The starting design was a nanobody (VHH) directed at the ribonuclease VapC from Halobacteria. The binding changes reported here were not measured: they came from a computational model assessing structures that were themselves predicted.

Target, possibly one domain of the protein: MLLDTSFLIDLMNGEEGAVEKARELEADLVQQRLSAMTLFELYYGIARASRSAEERETVESVLASKPIHPADTAVMRKAGRLSGELANDGTPVGDVIIAATAQVVDEPVLTRNESDFDRLGVDIESY

Starting binder, numbered sequentially rather than by an antibody scheme: QLQLVESGGGLVQPGGSLRLSCAASGFTFSDYFMAWVRQPHGKGLEYIATINQDSSEIWYSDSVKGRFTISRDNAKNTLYLQMNSLKPEDTAMYYCAKTLVIKGGKALILYKGQGTQVTVSS

The predicted pose of the binder on its target:
Amino acid sequence: MLLDTSFLIDLMNGEEGAVEKARELEADLVQQRLSAMTLFELYYGIARASRSAEERETVESVLASKPIHPADTAVMRKAGRLSGELANDGTPVGDVIIAATAQVVDEPVLTRNESDFDRLGVDIESY
Amino acid sequence: QLQLVESGGGLVQPGGSLRLSCAASGFTFSDYFMAWVRQPHGKGLEYIATINQDSSEIWYSDSVKGRFTISRDNAKNTLYLQMNSLKPEDTAMYYCAKTLVIKGGKALILYKGQGTQVTVSS
Repeated sequence: MLLDTSFLIDLMNGEEGAVEKARELEADLVQQRLSAMTLFELYYGIARASRSAEERETVESVLASKPIHPADTAVMRKAGRLSGELANDGTPVGDVIIAATAQVVDEPVLTRNESDFDRLGVDIESY
Repeated sequence: QLQLVESGGGLVQPGGSLRLSCAASGFTFSDYFMAWVRQPHGKGLEYIATINQDSSEIWYSDSVKGRFTISRDNAKNTLYLQMNSLKPEDTAMYYCAKTLVIKGGKALILYKGQGTQVTVSS
């Protein structure tokens, strides 16, 4: 299961739907994997906030507990093709990189925002 | 501790106006991007506007652009949404949110308030 960044945030906040979904995945022994793009988004957002050492520590603790798939040549080649095929449709590059990562690892994307991934050719899991 | 309390919702006729307020406490308000999000009954959340710390970066969804205005007063720890030319499709629960900005104007909700209902009906 490739986690979208919003799922990770909902989980850190203790949102009931996200907590229940995470328990289901653990019970079924489903790997909870992150894209390297999630790392970029979280650290970009922390840097844009003026500061919060507590929030940074929380984020880093959660990142340490989940395997992160790198944005390697295979991911970036797929992301470039997907982005080129979408040609100025306004899809954020970050969503394309997450979708490309999900394709490389052959996993669905777990997200609350299914419309973000509709045109990206990935299986979608909601919570 | 951390609280976001929305107010100013209500029943209004199409074409009318409302001003929503959100009182923030329990965190340093001026350190964070803030957002308004809404949830129509039985539907998912829709991000409608975001504003950075000093109001120099503002984003609106296409569904509200030109009709709604987000603003903040950091001295009062208050977020505002001025809603003009209201339509029945603006009927929703409106939430104030503390957010992280993702590149490209997309926001992640760190914390969401309890909401205030806006109903636009004849």

The binder sat against a mostly helical surface. Its Phe33 rested on target Arg48, its Gln53 hydrogen-bonded to that arginine's backbone, and its Glu57 formed a salt bridge with the side chain. Binder Asp31 lay against target Ser50. From CDR3, the third binding loop, Leu100 met target Gly45 and Ile46, Ile102 met target Glu41, and Leu110 met target Glu55.

## Design 1

Tyr32Gln was predicted to be damaging. The tyrosine, in CDR1, had only grazed target Arg51 and Glu55, yet with glutamine the binder could not be placed reliably. Such light contacts did not explain the loss.

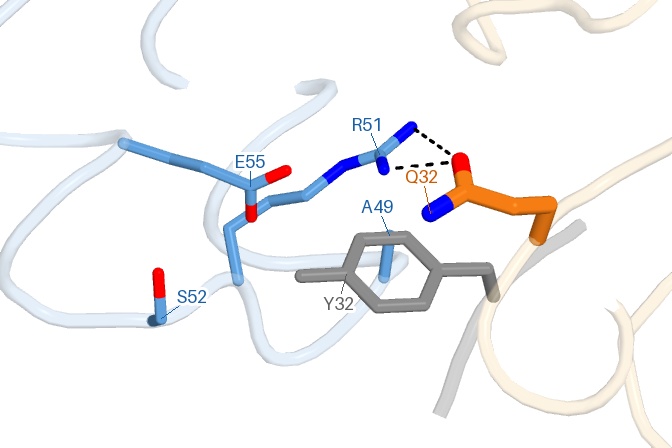
Tyr32Gln near target Arg51 and Glu55, with the old side chain gray, the new one orange and target residues blue. These views use one predicted model apiece and draw its polar contacts as dashes; the description keeps to bonds found in a majority of the models.

## Design 2

Ile109Lys was computed to be unfavorable relative to the start. The isoleucine had brushed target Asn13, and the lysine variant had no dependable pose. Added charge may have disturbed this end of CDR3.

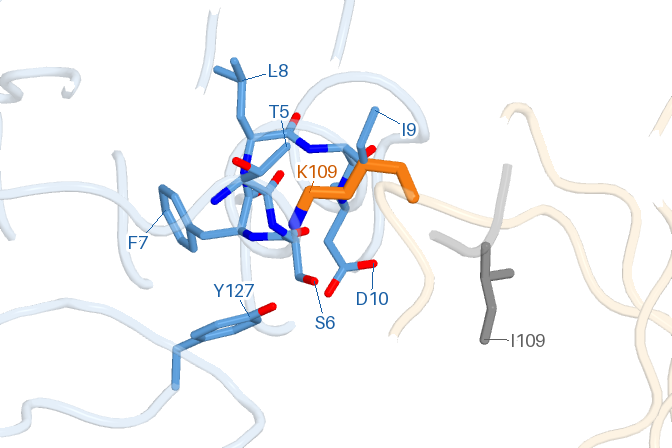
Ile109Lys, laid onto the earlier pose, near target Ser6, Ile9 and Asp10.

## Design 3

Glu57Asp was predicted to be tolerated, with essentially no change. Both acids formed a salt bridge with target Arg48, suggesting that charge mattered more than reach. With nothing gained, the starting design was kept.

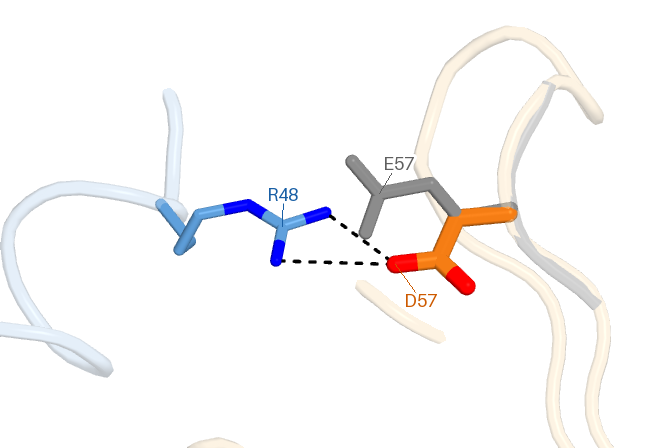
Glu57Asp beside target Arg48, with the old binder laid onto the new pose.

## Design 4

For Leu108Ser, the computed effect was unfavorable. Leucine had lightly touched target Ile9, while the small, polar serine left the binder's placement uncertain, perhaps because nonpolar surface was needed here.

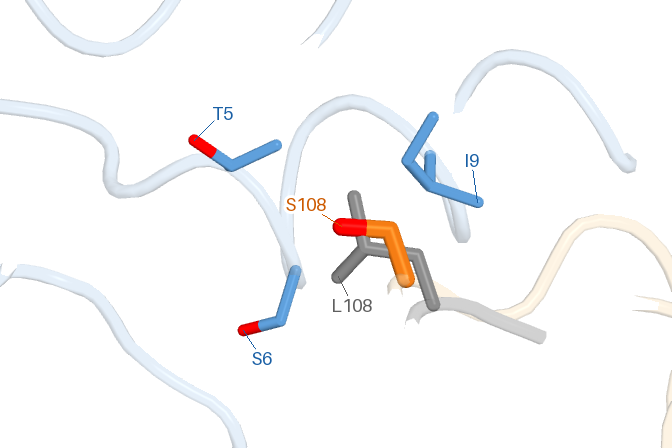
Leu108Ser near target Thr5, Ser6 and Ile9.

## Design 5

Leu108Phe + Leu110Phe was predicted to be damaging. Binder Leu108 had skimmed target Ile9, and Leu110 had rested against target Glu55. No convincing complex emerged with the two rings. They may have fitted poorly, though neither could be blamed individually.

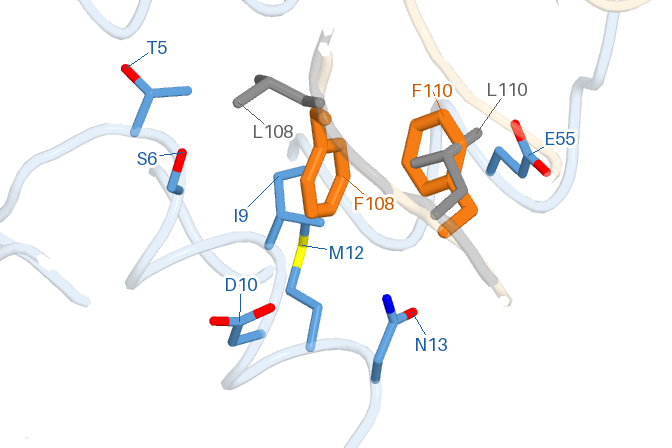
Leu108Phe + Leu110Phe, laid onto the earlier pose, near target Ile9, Met12 and Glu55.

## Design 6

Lys98Phe, at the base of CDR3, was computed to be unfavorable. The lysine had been just within reach of target Glu55, and the variant found no reliable pose. Removing a positive charge near that acid was a plausible cause.

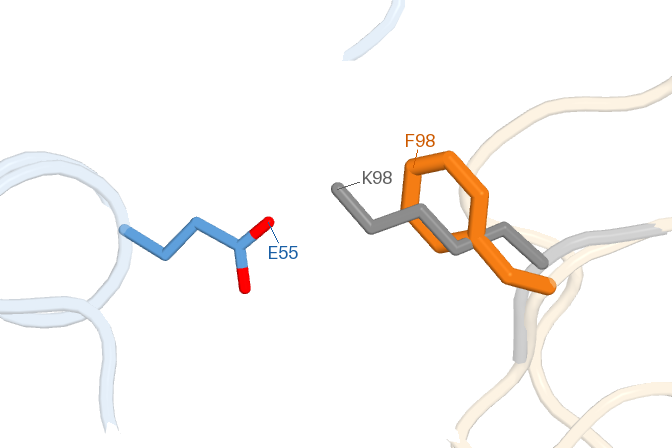
Lys98Phe, laid onto the earlier pose, near target Glu55.

## Design 7

Ile102Val + Lys106Leu was predicted to be strongly advantageous. Valine kept the isoleucine's contact with target Glu41 and also met target Ile9. Where the lysine had merely grazed target Asp95, leucine settled against target Thr5, Ser6 and Ile9.

Covering this partly nonpolar helix face probably helped, although the paired change did not separate the two contributions. Both mutations were carried forward in the best design so far.

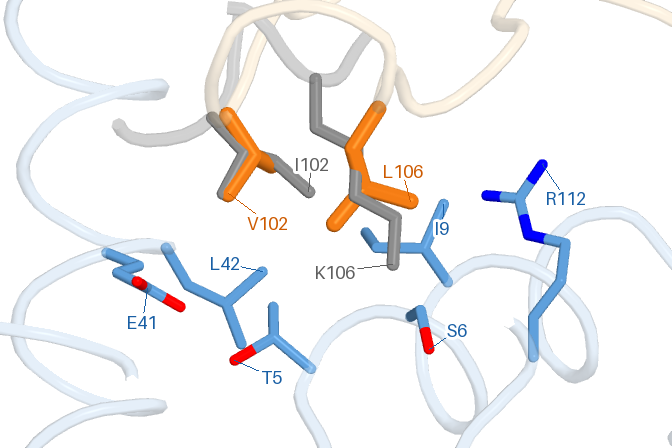
Ile102Val + Lys106Leu near target Thr5, Ser6, Ile9 and Glu41, with the old binder laid onto the new pose.

## Design 8

On that background, Leu108Pro was computed to be highly unfavorable. The leucine had by now been lying against target Met12, and the proline variant could not be positioned with confidence. Proline likely both removed that hydrophobic contact and constrained the loop's backbone.

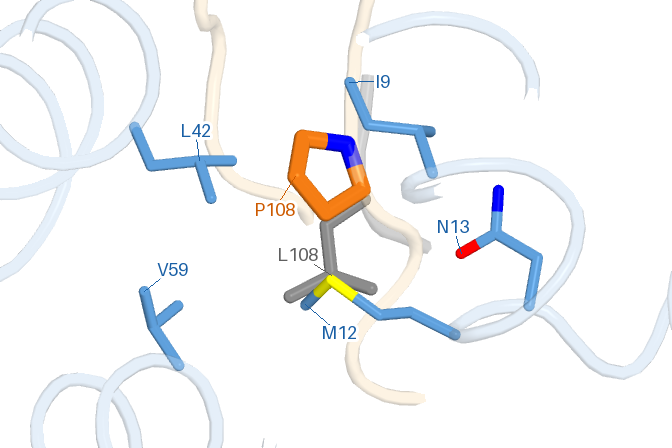
Leu108Pro near target Ile9, Met12 and Asn13.

## Design 9

Val102Arg was predicted to be severely damaging. Valine had touched target Ile9 and Glu41. Arginine gave up Ile9 and formed salt bridges with target Glu41 and Asp95, but binder Lys103 lost its own bridges to those acids, and binder Leu106 left target Thr5. The arginine apparently took over its neighbor's partners at a cost in packing.

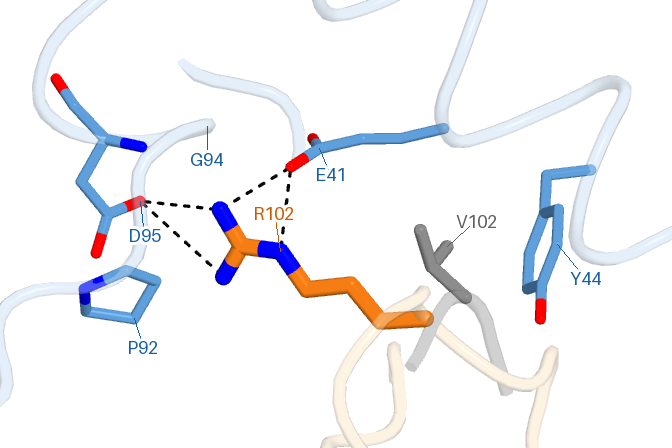
Val102Arg near target Glu41 and Asp95, with the old binder laid onto the new pose.

## Design 10

Val102Arg + Lys103Asn was computed to be unfavorable against the best design so far, though less so than the arginine alone. Arg102 again bridged target Glu41 and Asp95 in place of Lys103, while Asn103 lay on target Phe40 and Tyr44.

The pose shifted. Gains included a hydrogen bond from binder Tyr32 to target Glu55, but binder Tyr47, Leu100 and Leu106 parted from target Asn13, Ile46 and Thr5, respectively. Removing the lysine may have eased competition between adjacent positive charges without restoring the fit.

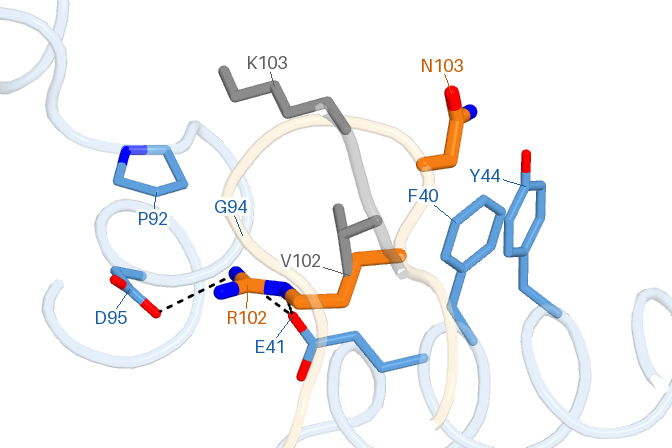
Val102Arg + Lys103Asn near target Phe40, Glu41, Tyr44 and Asp95, with the old binder laid onto the new pose.

## Design 11

Tyr32Gln, this time added to design 7, was predicted to be highly advantageous. Tyrosine had only brushed target Glu55, whereas glutamine hydrogen-bonded to target Arg51 and the backbone of Ser50. Binder Leu100 also reached Arg51, although binder Tyr47 lost its bond to target Asn13 and binder Val102 left target Ile9.

A flexible amide seemed to suit this polar target loop. Given the opposite result in design 1, the benefit probably depended on how the mutated CDR3 seated the binder. This became the best design so far.

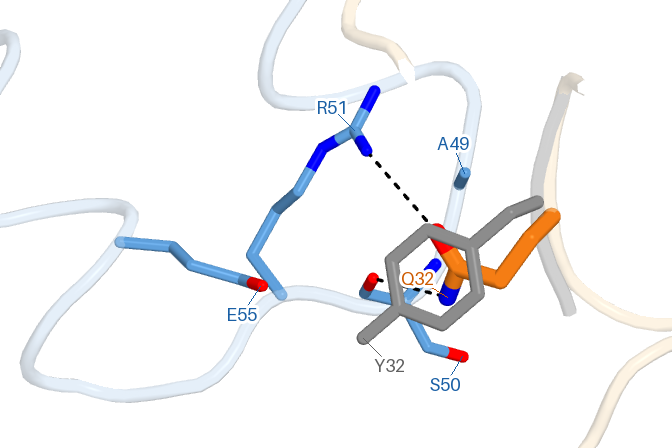
Tyr32Gln beside target Ser50, Arg51 and Glu55.

## Design 12

The computed effect of Leu100Tyr was very unfavorable. Leucine had nestled against target Gly45, Ile46 and Arg51, but tyrosine held no consistent contact. The binder shifted, losing the Gln32 hydrogen bonds and one between its Gly105 backbone and target Arg112. The space over Gly45 was probably too tight for the ring.

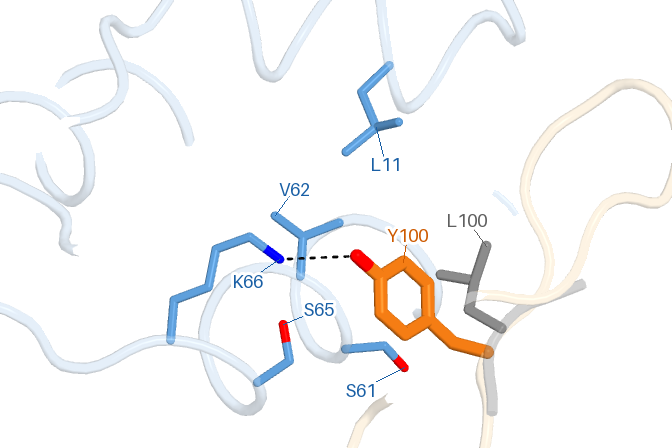
Leu100Tyr with target Leu11, Val62 and Ser65, the old binder laid onto the new pose.

## Design 13

Phe33Leu + Thr99Ile was predicted to be very damaging. Phenylalanine had lain against target Arg48, threonine had scarcely reached target Arg51, and the variant gave no trustworthy pose. Losing an aromatic face against arginine could account for this, but the two mutations were not tested separately.

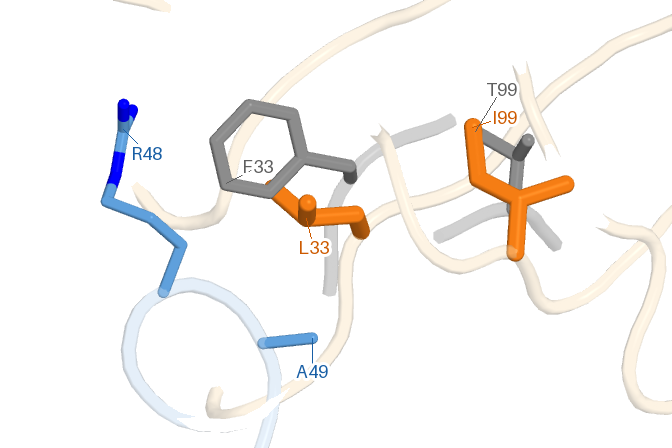
Phe33Leu + Thr99Ile near target Arg48 and Ala49.

## Design 14

Thr99Tyr + Gly105Glu was computed to be strongly unfavorable. The threonine had made marginal contact with target Arg51, and the glycine backbone had hydrogen-bonded to target Arg112. Afterwards the binder's position was uncertain. Either added bulk at 99 or lost flexibility at 105 might have distorted CDR3.

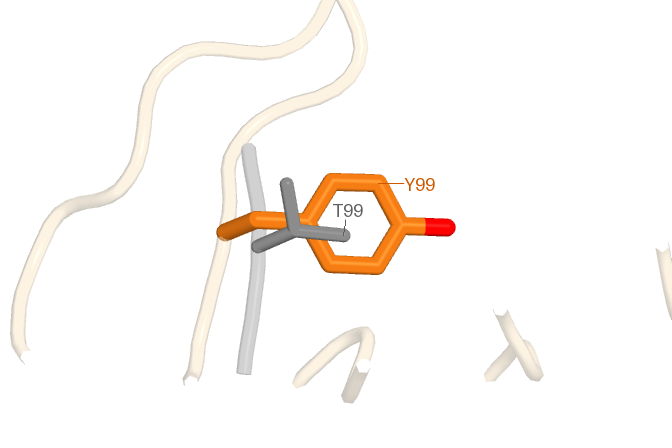
Thr99Tyr, with no target residue close enough to be drawn.

## Design 15

Val102Ile, a return to the starting residue, was predicted to be severely damaging. Valine had contacted target Glu41, and isoleucine added target Ile9 and Leu42. Binder Phe33 and Tyr47 also gained contacts, but the Gln32 hydrogen bonds disappeared and binder Leu100 left target Arg51.

One extra carbon may have nudged the binder away from that target loop. This reversal showed that valine mattered in its own right, at least alongside Gln32 and Leu106.

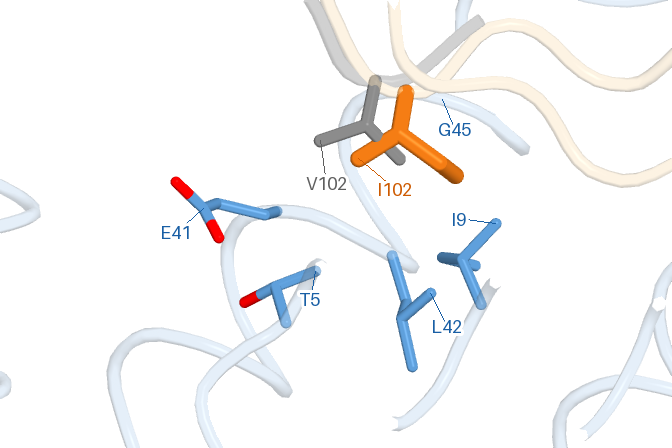
Val102Ile near target Ile9, Glu41 and Leu42.

## Design 16

Lys98Gln was computed to be highly unfavorable. In the best design so far, the lysine formed a salt bridge with target Glu55. Neutral glutamine yielded no reliable complex, which, together with design 6, suggested that the charge was needed.

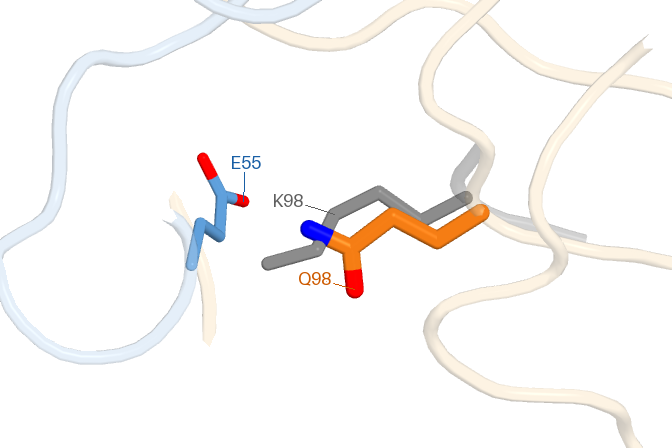
Lys98Gln near target Glu55.

## Design 17

For Leu108His, the predicted effect was very damaging. Leucine had rested on target Met12, and histidine left the pose unresolved. Taken with the serine and proline results, this pointed to a preference for a sizeable aliphatic side chain.

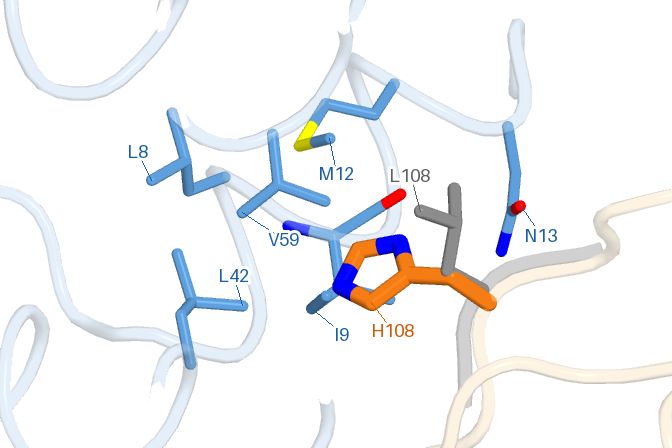
Leu108His, laid onto the earlier pose, near target Ile9, Met12 and Val59.

## Design 18

Asp31Asn + Ala107Phe was computed to be strongly unfavorable. Local contacts were unchanged: binder residue 31 still grazed target Ala49 and Ser50, and the backbone at 107 still bonded to target Asn13. Elsewhere, binder Tyr47 gained contacts with target Asp10, Asn13 and Arg112, while Gln32 lost its hydrogen bonds and Leu100 left target Arg51. As in design 15, releasing that loop seemed to outweigh the gains, though neither mutation could be singled out.

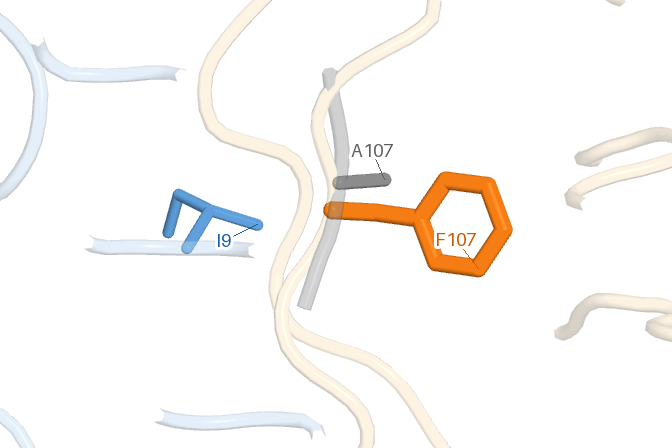
Ala107Phe near target Ile9.

## The best design and what the target wants

Design 11, carrying Tyr32Gln + Ile102Val + Lys106Leu, was the best overall. Its interface was modelled with confidence, and its predicted binding was far more favorable than that of the start.

Final binder: QLQLVESGGGLVQPGGSLRLSCAASGFTFSDQFMAWVRQPHGKGLEYIATINQDSSEIWYSDSVKGRFTISRDNAKNTLYLQMNSLKPEDTAMYYCAKTLVVKGGLALILYKGQGTQVTVSS

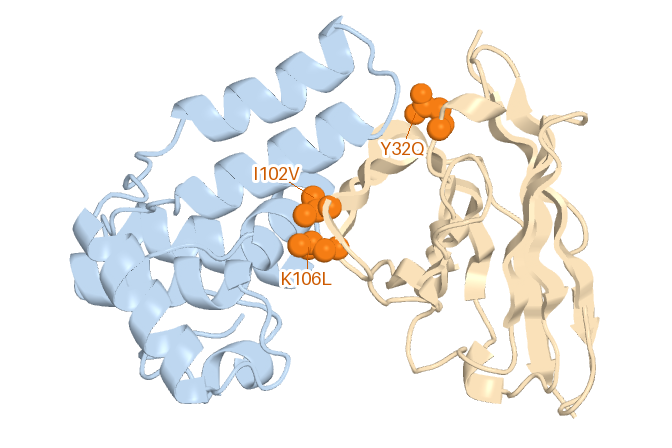
The final complex, with the target pale blue, the binder pale orange and the side chains changed by Tyr32Gln + Ile102Val + Lys106Leu as orange spheres.

The predictions favored a binder with closely fitted aliphatic side chains in CDR3: Leu100 over target Gly45 and Ile46, Val102 against target Glu41, Leu106 on target Thr5, Ser6 and Ile9, and Leu108 on target Met12. With those in place, they favored glutamine at binder position 32, bonding to target Ser50 and Arg51.

Complementary charges surrounded this packing. Binder Lys98 paired with target Glu55, and binder Lys103 with target Asp95. Target Arg48 was held by binder Phe33 and an acid at 57, where either length served in the starting design. The CDR3 backbone added hydrogen bonds to target Asn13, Arg48 and Arg112.

The predictions argued against neutralizing binder position 98, putting tyrosine at 100, enlarging Val102 or replacing Leu108. New contacts elsewhere did not compensate when a mutation displaced existing salt bridges or loosened the hold on target Ser50 and Arg51.